Notebook: a 63-residue minibinder against orotate phosphoribosyltransferase

The target was orotate phosphoribosyltransferase from Chloroflexota; the sequence used may be one domain of it.
Target sequence: MVQTERMTGLINEVRAAGFLTEGHFKFRSGLHSLVLLDRDRLLSDPHLASRMGYAIAKHYFLNRADVVATPSVWGAGLAQWVGYFLEPRRPVVYPTSNMEFSPAAREQLNGKRVLIIDNLVLSGRTIQEFVQAVARAEGMPIGIGALADFSGIEFPIPVFGLLNPSLGIFDPAKCPECAAGNSAVEVGY
Starting binder sequence: FELNPDDENFTVEEVRELLDEGIINADEAEIVVRFMEKFREEFGEPSDEEYEEIKEIIRELRQ

Predicted complex (target, then binder):
Amino acid sequence: MVQTERMTGLINEVRAAGFLTEGHFKFRSGLHSLVLLDRDRLLSDPHLASRMGYAIAKHYFLNRADVVATPSVWGAGLAQWVGYFLEPRRPVVYPTSNMEFSPAAREQLNGKRVLIIDNLVLSGRTIQEFVQAVARAEGMPIGIGALADFSGIEFPIPVFGLLNPSLGIFDPAKCPECAAGNSAVEVGY
Amino acid sequence: FELNPDDENFTVEEVRELLDEGIINADEAEIVVRFMEKFREEFGEPSDEEYEEIKEIIRELRQ
Repeated sequence: MVQTERMTGLINEVRAAGFLTEGHFKFRSGLHSLVLLDRDRLLSDPHLASRMGYAIAKHYFLNRADVVATPSVWGAGLAQWVGYFLEPRRPVVYPTSNMEFSPAAREQLNGKRVLIIDNLVLSGRTIQEFVQAVARAEGMPIGIGALADFSGIEFPIPVFGLLNPSLGIFDPAKCPECAAGNSAVEVGY
Repeated sequence: FELNPDDENFTVEEVRELLDEGIINADEAEIVVRFMEKFREEFGEPSDEEYEEIKEIIRELRQ
């Protein structure tokens, strides 16, 4: 309720600045969306990224995270801002290219409360795999934060999407634009 | 950590209220104050709406 009101204002700012466009889009997951978020421009701007990292940190700031972890390059900048705004500032841990952790990274996760940050949650597969990787390193995943959650999946831990694009995520069989015969633009996410 | 009662900072009054109601403990109160200090350093003085949002988040976590 309160979160919806806050997100409406931020979404309007993002739309007015041209980062959120309406259309008919197809993600790599196969899901269709009536909106597209230009995450590349949003996350390449340190001022915007810091505001978004603050907003995610605000959601979790009393949850006693010990460490922030992220599965992706595009999530890394956002994760750094989240770790910066948490009090006390929290370290950020990265996986290897195969979704595993070095021995040193495993030591940083072992027995720790882990807040997971990524840029976008699309199908949810990457986040699900990363939650398991953190658990294998004996970290305790306590929540997930992202710029946006397009997945529609219920996770066993909280998920917070800063920008809620609930206005048009569809399985292709249920997509109203497909039913109208309109073609989708493929996007590389 | 002790709150300064003469501070006209909106965060101090709001945090004291939450602390007095037992919604947060002293360690959490310190976190709230320092979190808002980081906001001021990065973005300037918070709006009344930002302060109200922080209070609502805290109360929701207590539920």
Every structure and binding outcome below was computed, the outcomes from predicted interface scores, and none has been measured.

The first mutant was I57F, on the binder's third helix. Predicted binding strength seemed lower than for the starting design, so the change was dropped. Ile57 had rested against the target's Lys58. The model could not place Phe57 reliably, perhaps because the larger aromatic ring did not fit the space that isoleucine had filled.

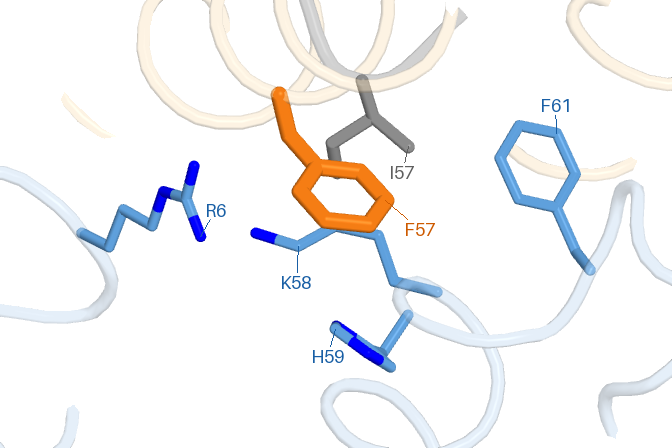
Close-up of I57F, with the old side chain in gray, the new one in orange and the target's Arg6, Lys58, His59 and Phe61 in blue. These views use one predicted model apiece and draw its polar contacts as dashes; the text follows the consensus of the predictions, so the two can differ.

Next came E53D + L61A, both on helix 3. The predicted outcome, set against the best design so far, was a wash, and neither change was kept. Asp53 held the salt bridges that Glu53 had made to the target's Arg6 and Lys58, as the same negative charge would allow. Ala61 lost leucine's contact with the target's Leu62, while the binder's Ile31 picked up Phe61.

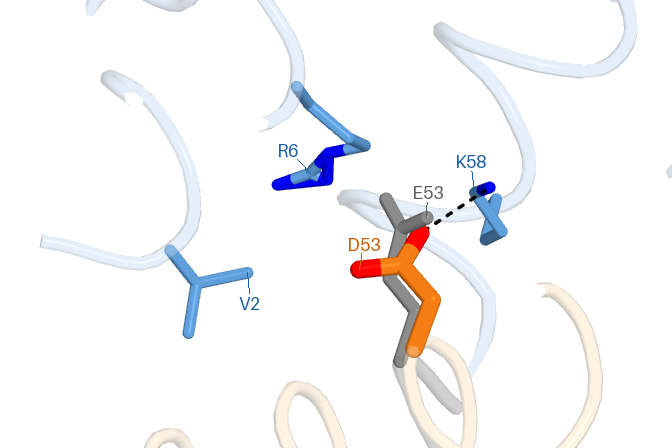
Close-up of E53D, with the target's Val2, Arg6 and Lys58.

The F35L + F39L mutant altered two phenylalanines on helix 2. With both leucines in place, the binder was predicted to hold the target more loosely, and the best design so far stood. Phe35 had lain against the target's Tyr54, Ala57, Lys58, Phe61 and Phe85, and Phe39 against Tyr54. Neither leucine was placed with confidence. Losing two aromatic rings beside an aromatic patch may explain the drop, but the pair cannot be split.

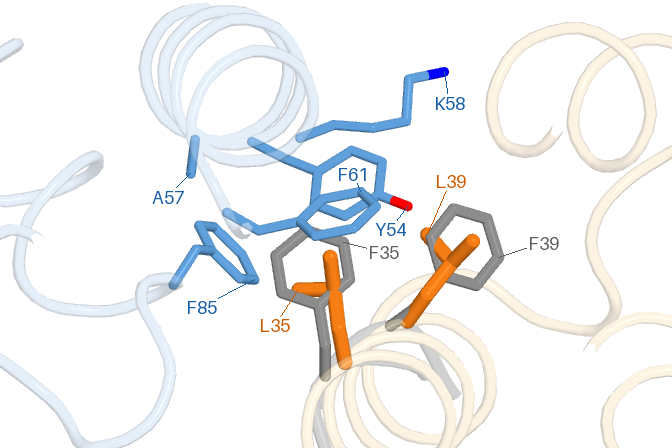
Close-up of F35L and F39L, with the target's Tyr54, Ala57, Lys58, Phe61 and Phe85.

R34M + F39H + E50V touched helix 2 twice and helix 3 once. Together they were expected to leave affinity for the target intact, and were not carried forward. Met34 still touched the target's Glu87 but lost arginine's salt bridge. His39 kept contact with Tyr54 and added a hydrogen bond. Val50 gave up glutamate's hydrogen bond to Tyr54 and salt bridge to Lys58. The gains and losses may have offset each other.

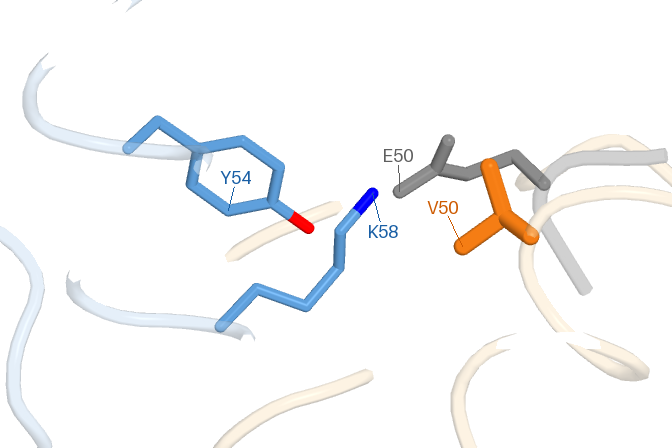
Close-up of E50V, with the target's Tyr54 and Lys58.

The F43L + L61I mutant paired the end of helix 2 with the end of helix 3. Its predicted binding strength seemed lower than that of the best design so far, which stayed unchanged. Phe43 had covered the target's Arg51, Tyr54 and Phe85, and Leu61 had touched Leu62. Both new side chains were left uncertain by the model. Leucine lacks the aromatic ring that Phe43 offered, a possible cause, though the two changes were not tested apart.

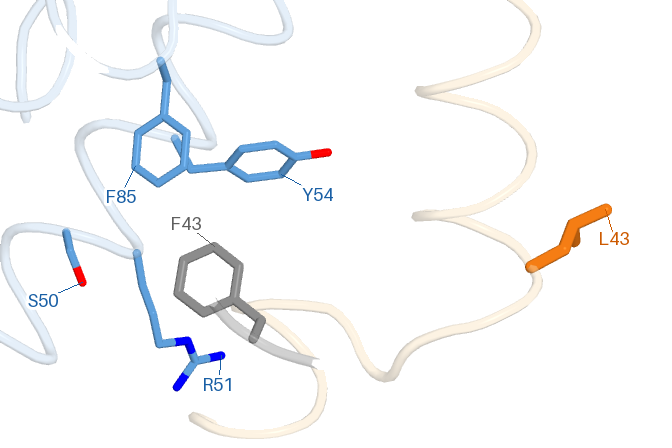
Close-up of F43L, the variant laid onto the earlier design's pose, with the target's Ser50, Arg51, Tyr54 and Phe85.

I31K was a single change in the middle of helix 2. Against the best design so far, its predicted outcome was a gain, and Lys31 was carried forward. Ile31 had touched the target's Leu62 and Glu87; Lys31 kept only Glu87, whose negative charge may suit it. The pose also shifted: Phe43 reached Ser50, while Glu28 left Leu62 and Glu50 lost its bond to Tyr54. The contacts as a whole do not clearly account for the gain.

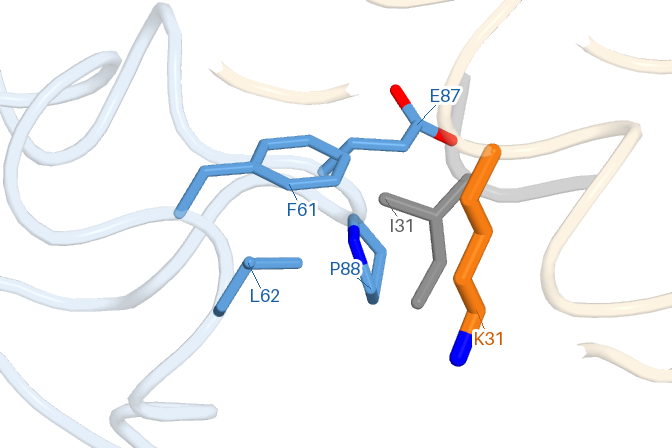
Close-up of I31K, with the target's Phe61, Leu62, Glu87 and Pro88.

N9Q + E53Y combined a change in the binder's leading loop with one on helix 3. With both adopted, the binder was predicted to grip the target more tightly, and both were kept. Gln9 made only slight contact with the target's Lys58, and Tyr53 made no lasting contact at all. The pose moved, however, bringing the binder's Phe1 against the target's Val35 and Pro165, and its Leu3 against Ile11. That added nonpolar contact may have helped; which change brought it about is unknown.

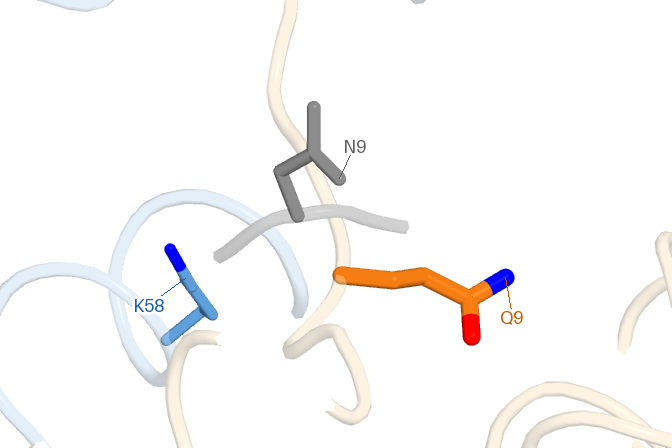
Close-up of N9Q, the old binder laid onto the new pose, with the target's Lys58.

L3I + F43R changed the leading loop and the end of helix 2. The pair was expected to lower affinity for the target by a large margin, and was discarded. Leu3 had met the target's Ile11, and Phe43 had covered Ser50, Arg51, Tyr54 and Phe85. Neither replacement settled into a dependable position. Arg43 would put a positive charge near the target's Arg51, a likely source of trouble, although L3I may have contributed.

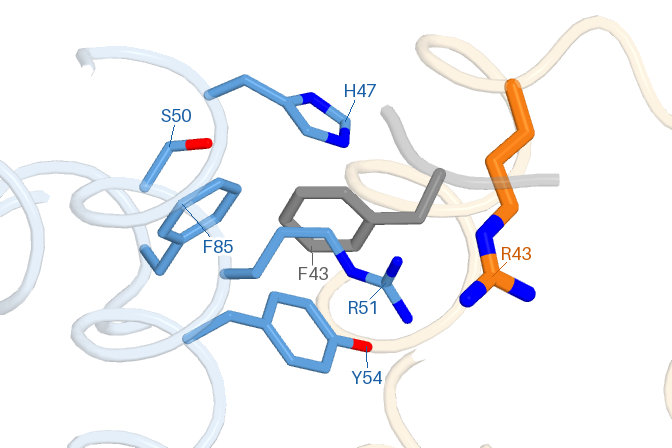
Close-up of F43R, with the target's His47, Ser50, Arg51, Tyr54 and Phe85.

E2K + K31I + R34K came next, one change in the leading loop and two on helix 2. Predicted binding strength seemed far lower than for the best design so far, which was retained. Lys2 swapped glutamate's contact with the target's Leu167 for Ser166, including a hydrogen bond from the binder's backbone. Ile31 kept Glu87 but lost Phe61. Lys34 still touched Glu87 without arginine's salt bridge, which may be part of the cost. The three effects cannot be separated.

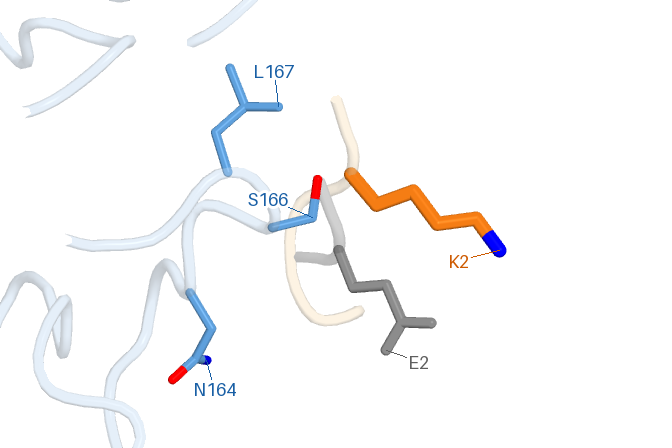
Close-up of E2K, with the target's Asn164, Ser166 and Leu167.

K31G + E42V changed two helix 2 positions. The predicted outcome, compared with the best design so far, was a wash, so Lys31 and Glu42 remained. Gly31, having no side chain to reach with, only grazed the target's Phe61 and Glu87, where lysine had made fuller contact. Val42 stayed against Phe85, as Glu42 had. Either lysine's reach matters little here or valine made up for its loss; the contacts do not say which.

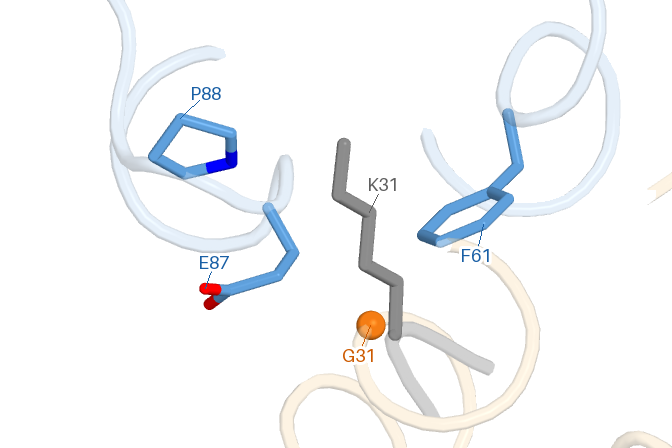
Close-up of K31G, with the target's Phe61, Glu87 and Pro88.

The E8D + L18M + V32A mutant spanned the leading loop, helix 1 and helix 2. Adopting it was predicted to leave the binder holding the target much more loosely, and the best design so far stayed. Glu8 had formed a salt bridge with the target's Arg51, Leu18 had touched Leu62, and Val32 had touched Phe61. None of the replacements was positioned with confidence. Asp8 is shorter and Ala32 smaller, so both may reach less well, but the blame cannot be divided.

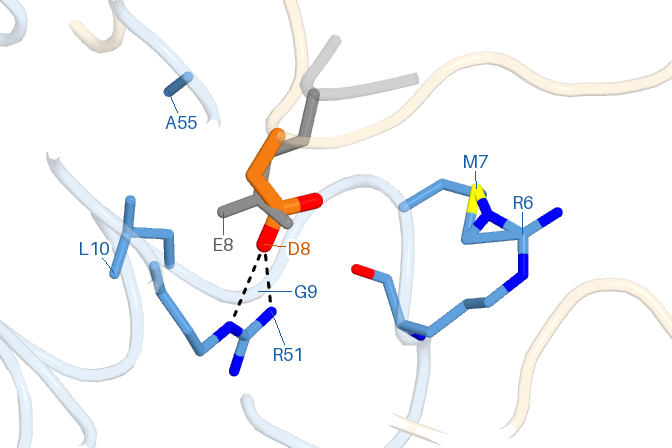
Close-up of E8D, with the target's Arg6, Met7, Gly9, Leu10, Arg51 and Ala55.

V32I + E50D altered helix 2 and helix 3. The pair was expected to raise affinity for the target, and both changes were carried forward. Ile32 kept valine's contact with the target's Phe61, and its extra bulk may fill that nonpolar spot better. Residue 50 had no lasting contact before or after. Elsewhere, the binder's Asn4 bonded to Asn164, Glu42 to Tyr84, and the backbone of Gln9 to Lys58.

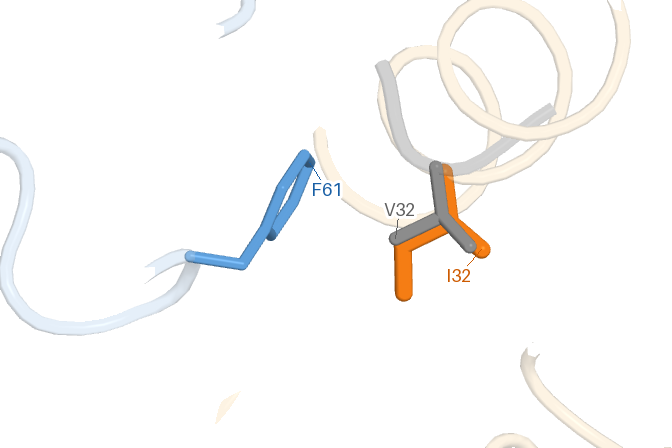
Close-up of V32I, with the target's Phe61.

I23S + E42L joined a change in the loop before helix 2 with one on that helix. Predicted binding strength seemed lower than for the best design so far, and neither was kept. Ser23 gained a hydrogen bond from its backbone to the target's Arg64. Leu42 held Phe85 but lost Tyr84, including glutamate's hydrogen bond. Asn4 also lost its bonds to the target's Leu162 and Asn164. These lost polar contacts may have outweighed the gains.

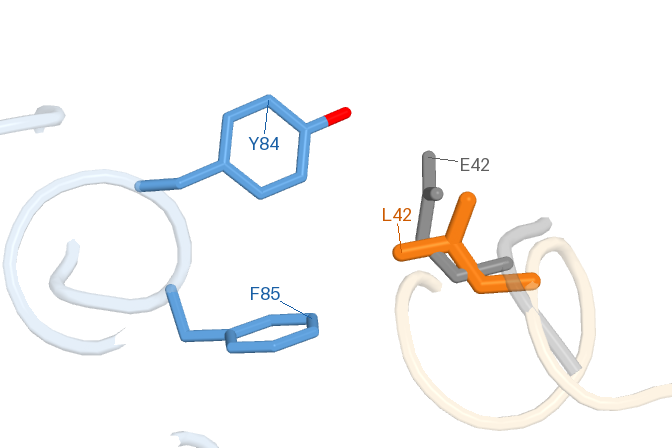
Close-up of E42L, with the target's Tyr84 and Phe85.

D6T + F10M + F43L put two changes in the leading loop and one on helix 2. Compared with the best design so far, the predicted outcome was a heavy loss, and all three were dropped. Asp6 had bonded to the target's backbone at Leu10, Phe10 had covered Lys58 and Phe61, and Phe43 had covered Ser50, Arg51, Tyr54 and Phe85. The model was unsure of every new side chain. Giving up two aromatic rings at once is a plausible cause, with D6T not excluded.

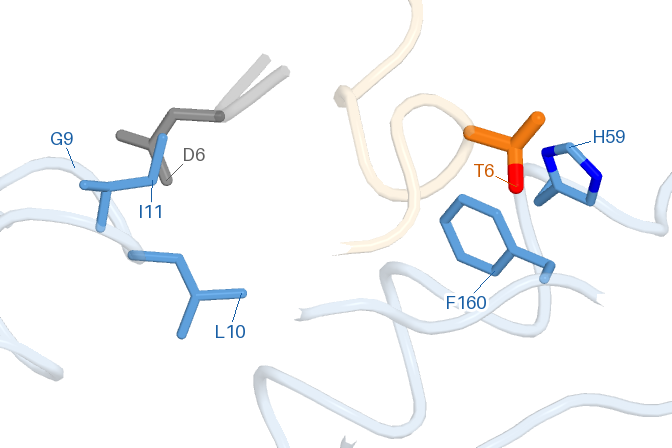
Close-up of D6T, the variant laid onto the earlier design's pose, with the target's Gly9, Leu10, Ile11, His59 and Phe160.

D7K + E42V + S47P covered the leading loop, helix 2 and the loop after it. Once these were adopted, the binder was predicted to bind the target more tightly, and all three were carried forward. Lys7 kept the backbone hydrogen bond to the target's Lys58. Val42 gave up Tyr84 but lay against Trp81 and Phe85, where a nonpolar side chain is at home. Pro47 made no lasting contact, while nearby Glu45 gained a salt bridge with Arg51. No single change can claim the gain.

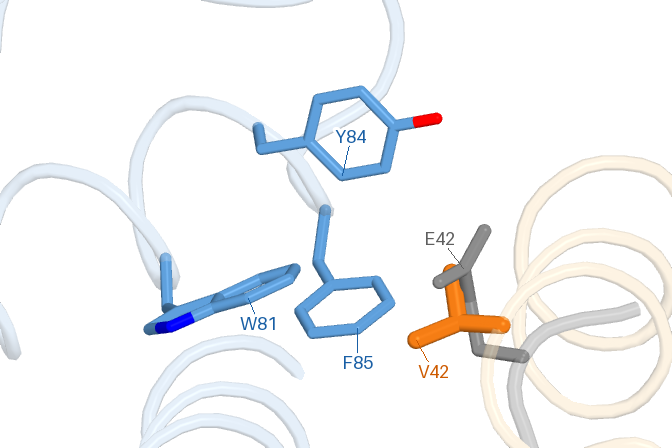
Close-up of E42V, with the target's Trp81, Tyr84 and Phe85.

F10P + K31I changed the leading loop and helix 2. The mutant was expected to lower affinity for the target sharply, and the best design so far stood. Pro10 merely brushed the target's Tyr54 and Lys58, losing the cover Phe10 had given Lys58 and Phe61. Ile31 traded Phe61 for Leu62 and kept Glu87. Glu14 also lost its salt bridge with Lys58. The missing aromatic ring at position 10 may matter most, but K31I was changed alongside it.

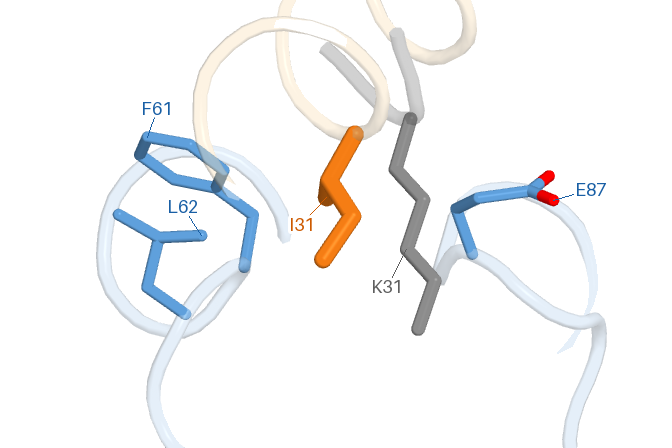
Close-up of K31I, with the target's Phe61, Leu62 and Glu87.

The overall best was therefore the D7K + E42V + S47P mutant, which also carried I31K, N9Q, E53Y, V32I and E50D. It was predicted to bind far better than the starting design.
Final binder sequence: FELNPDKEQFTVEEVRELLDEGIINADEAEKIVRFMEKFREVFGEPPDEDYEYIKEIIRELRQ

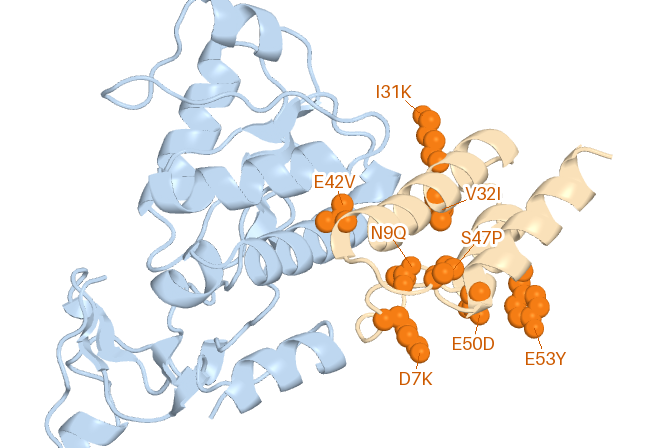
The whole final complex, with the target in pale blue, the binder in pale orange and the side chains that differ from the start as orange spheres.

What the predictions favor on this target is a greasy, aromatic face on helix 2, framed by charges that match. Phe35, Phe39 and Phe43 cover the target's Tyr54 and, for the first and last, Phe85. Position 43 looked the least forgiving: leucine and arginine both went with losses, though always beside other changes. Position 39 accepted histidine within a neutral set. Phe10 seems worth keeping over Lys58 and Phe61, again with that doubt. Position 32 wants a branched nonpolar side chain against Phe61, with isoleucine in a gain and alanine in a loss. Valine at 42 suits Trp81 and Phe85, while leucine came with a loss alongside I23S. Lysine at 31 gave a gain when changed alone, yet glycine there was neutral beside E42V, so its own contacts may not be the whole reason.

Around that face, the predictions favor acids near the target's Arg51, Lys58 and Arg64, as at Glu8, Glu45, Glu14 and Glu28, and bases near Glu87, as at Arg34 and Lys38. Arg34 is not clearly essential, since methionine there sat in a neutral set. On helix 3, extra bulk at 57 is best avoided, the one loss traced to a single change, whereas positions 50 and 61 tolerated some variation.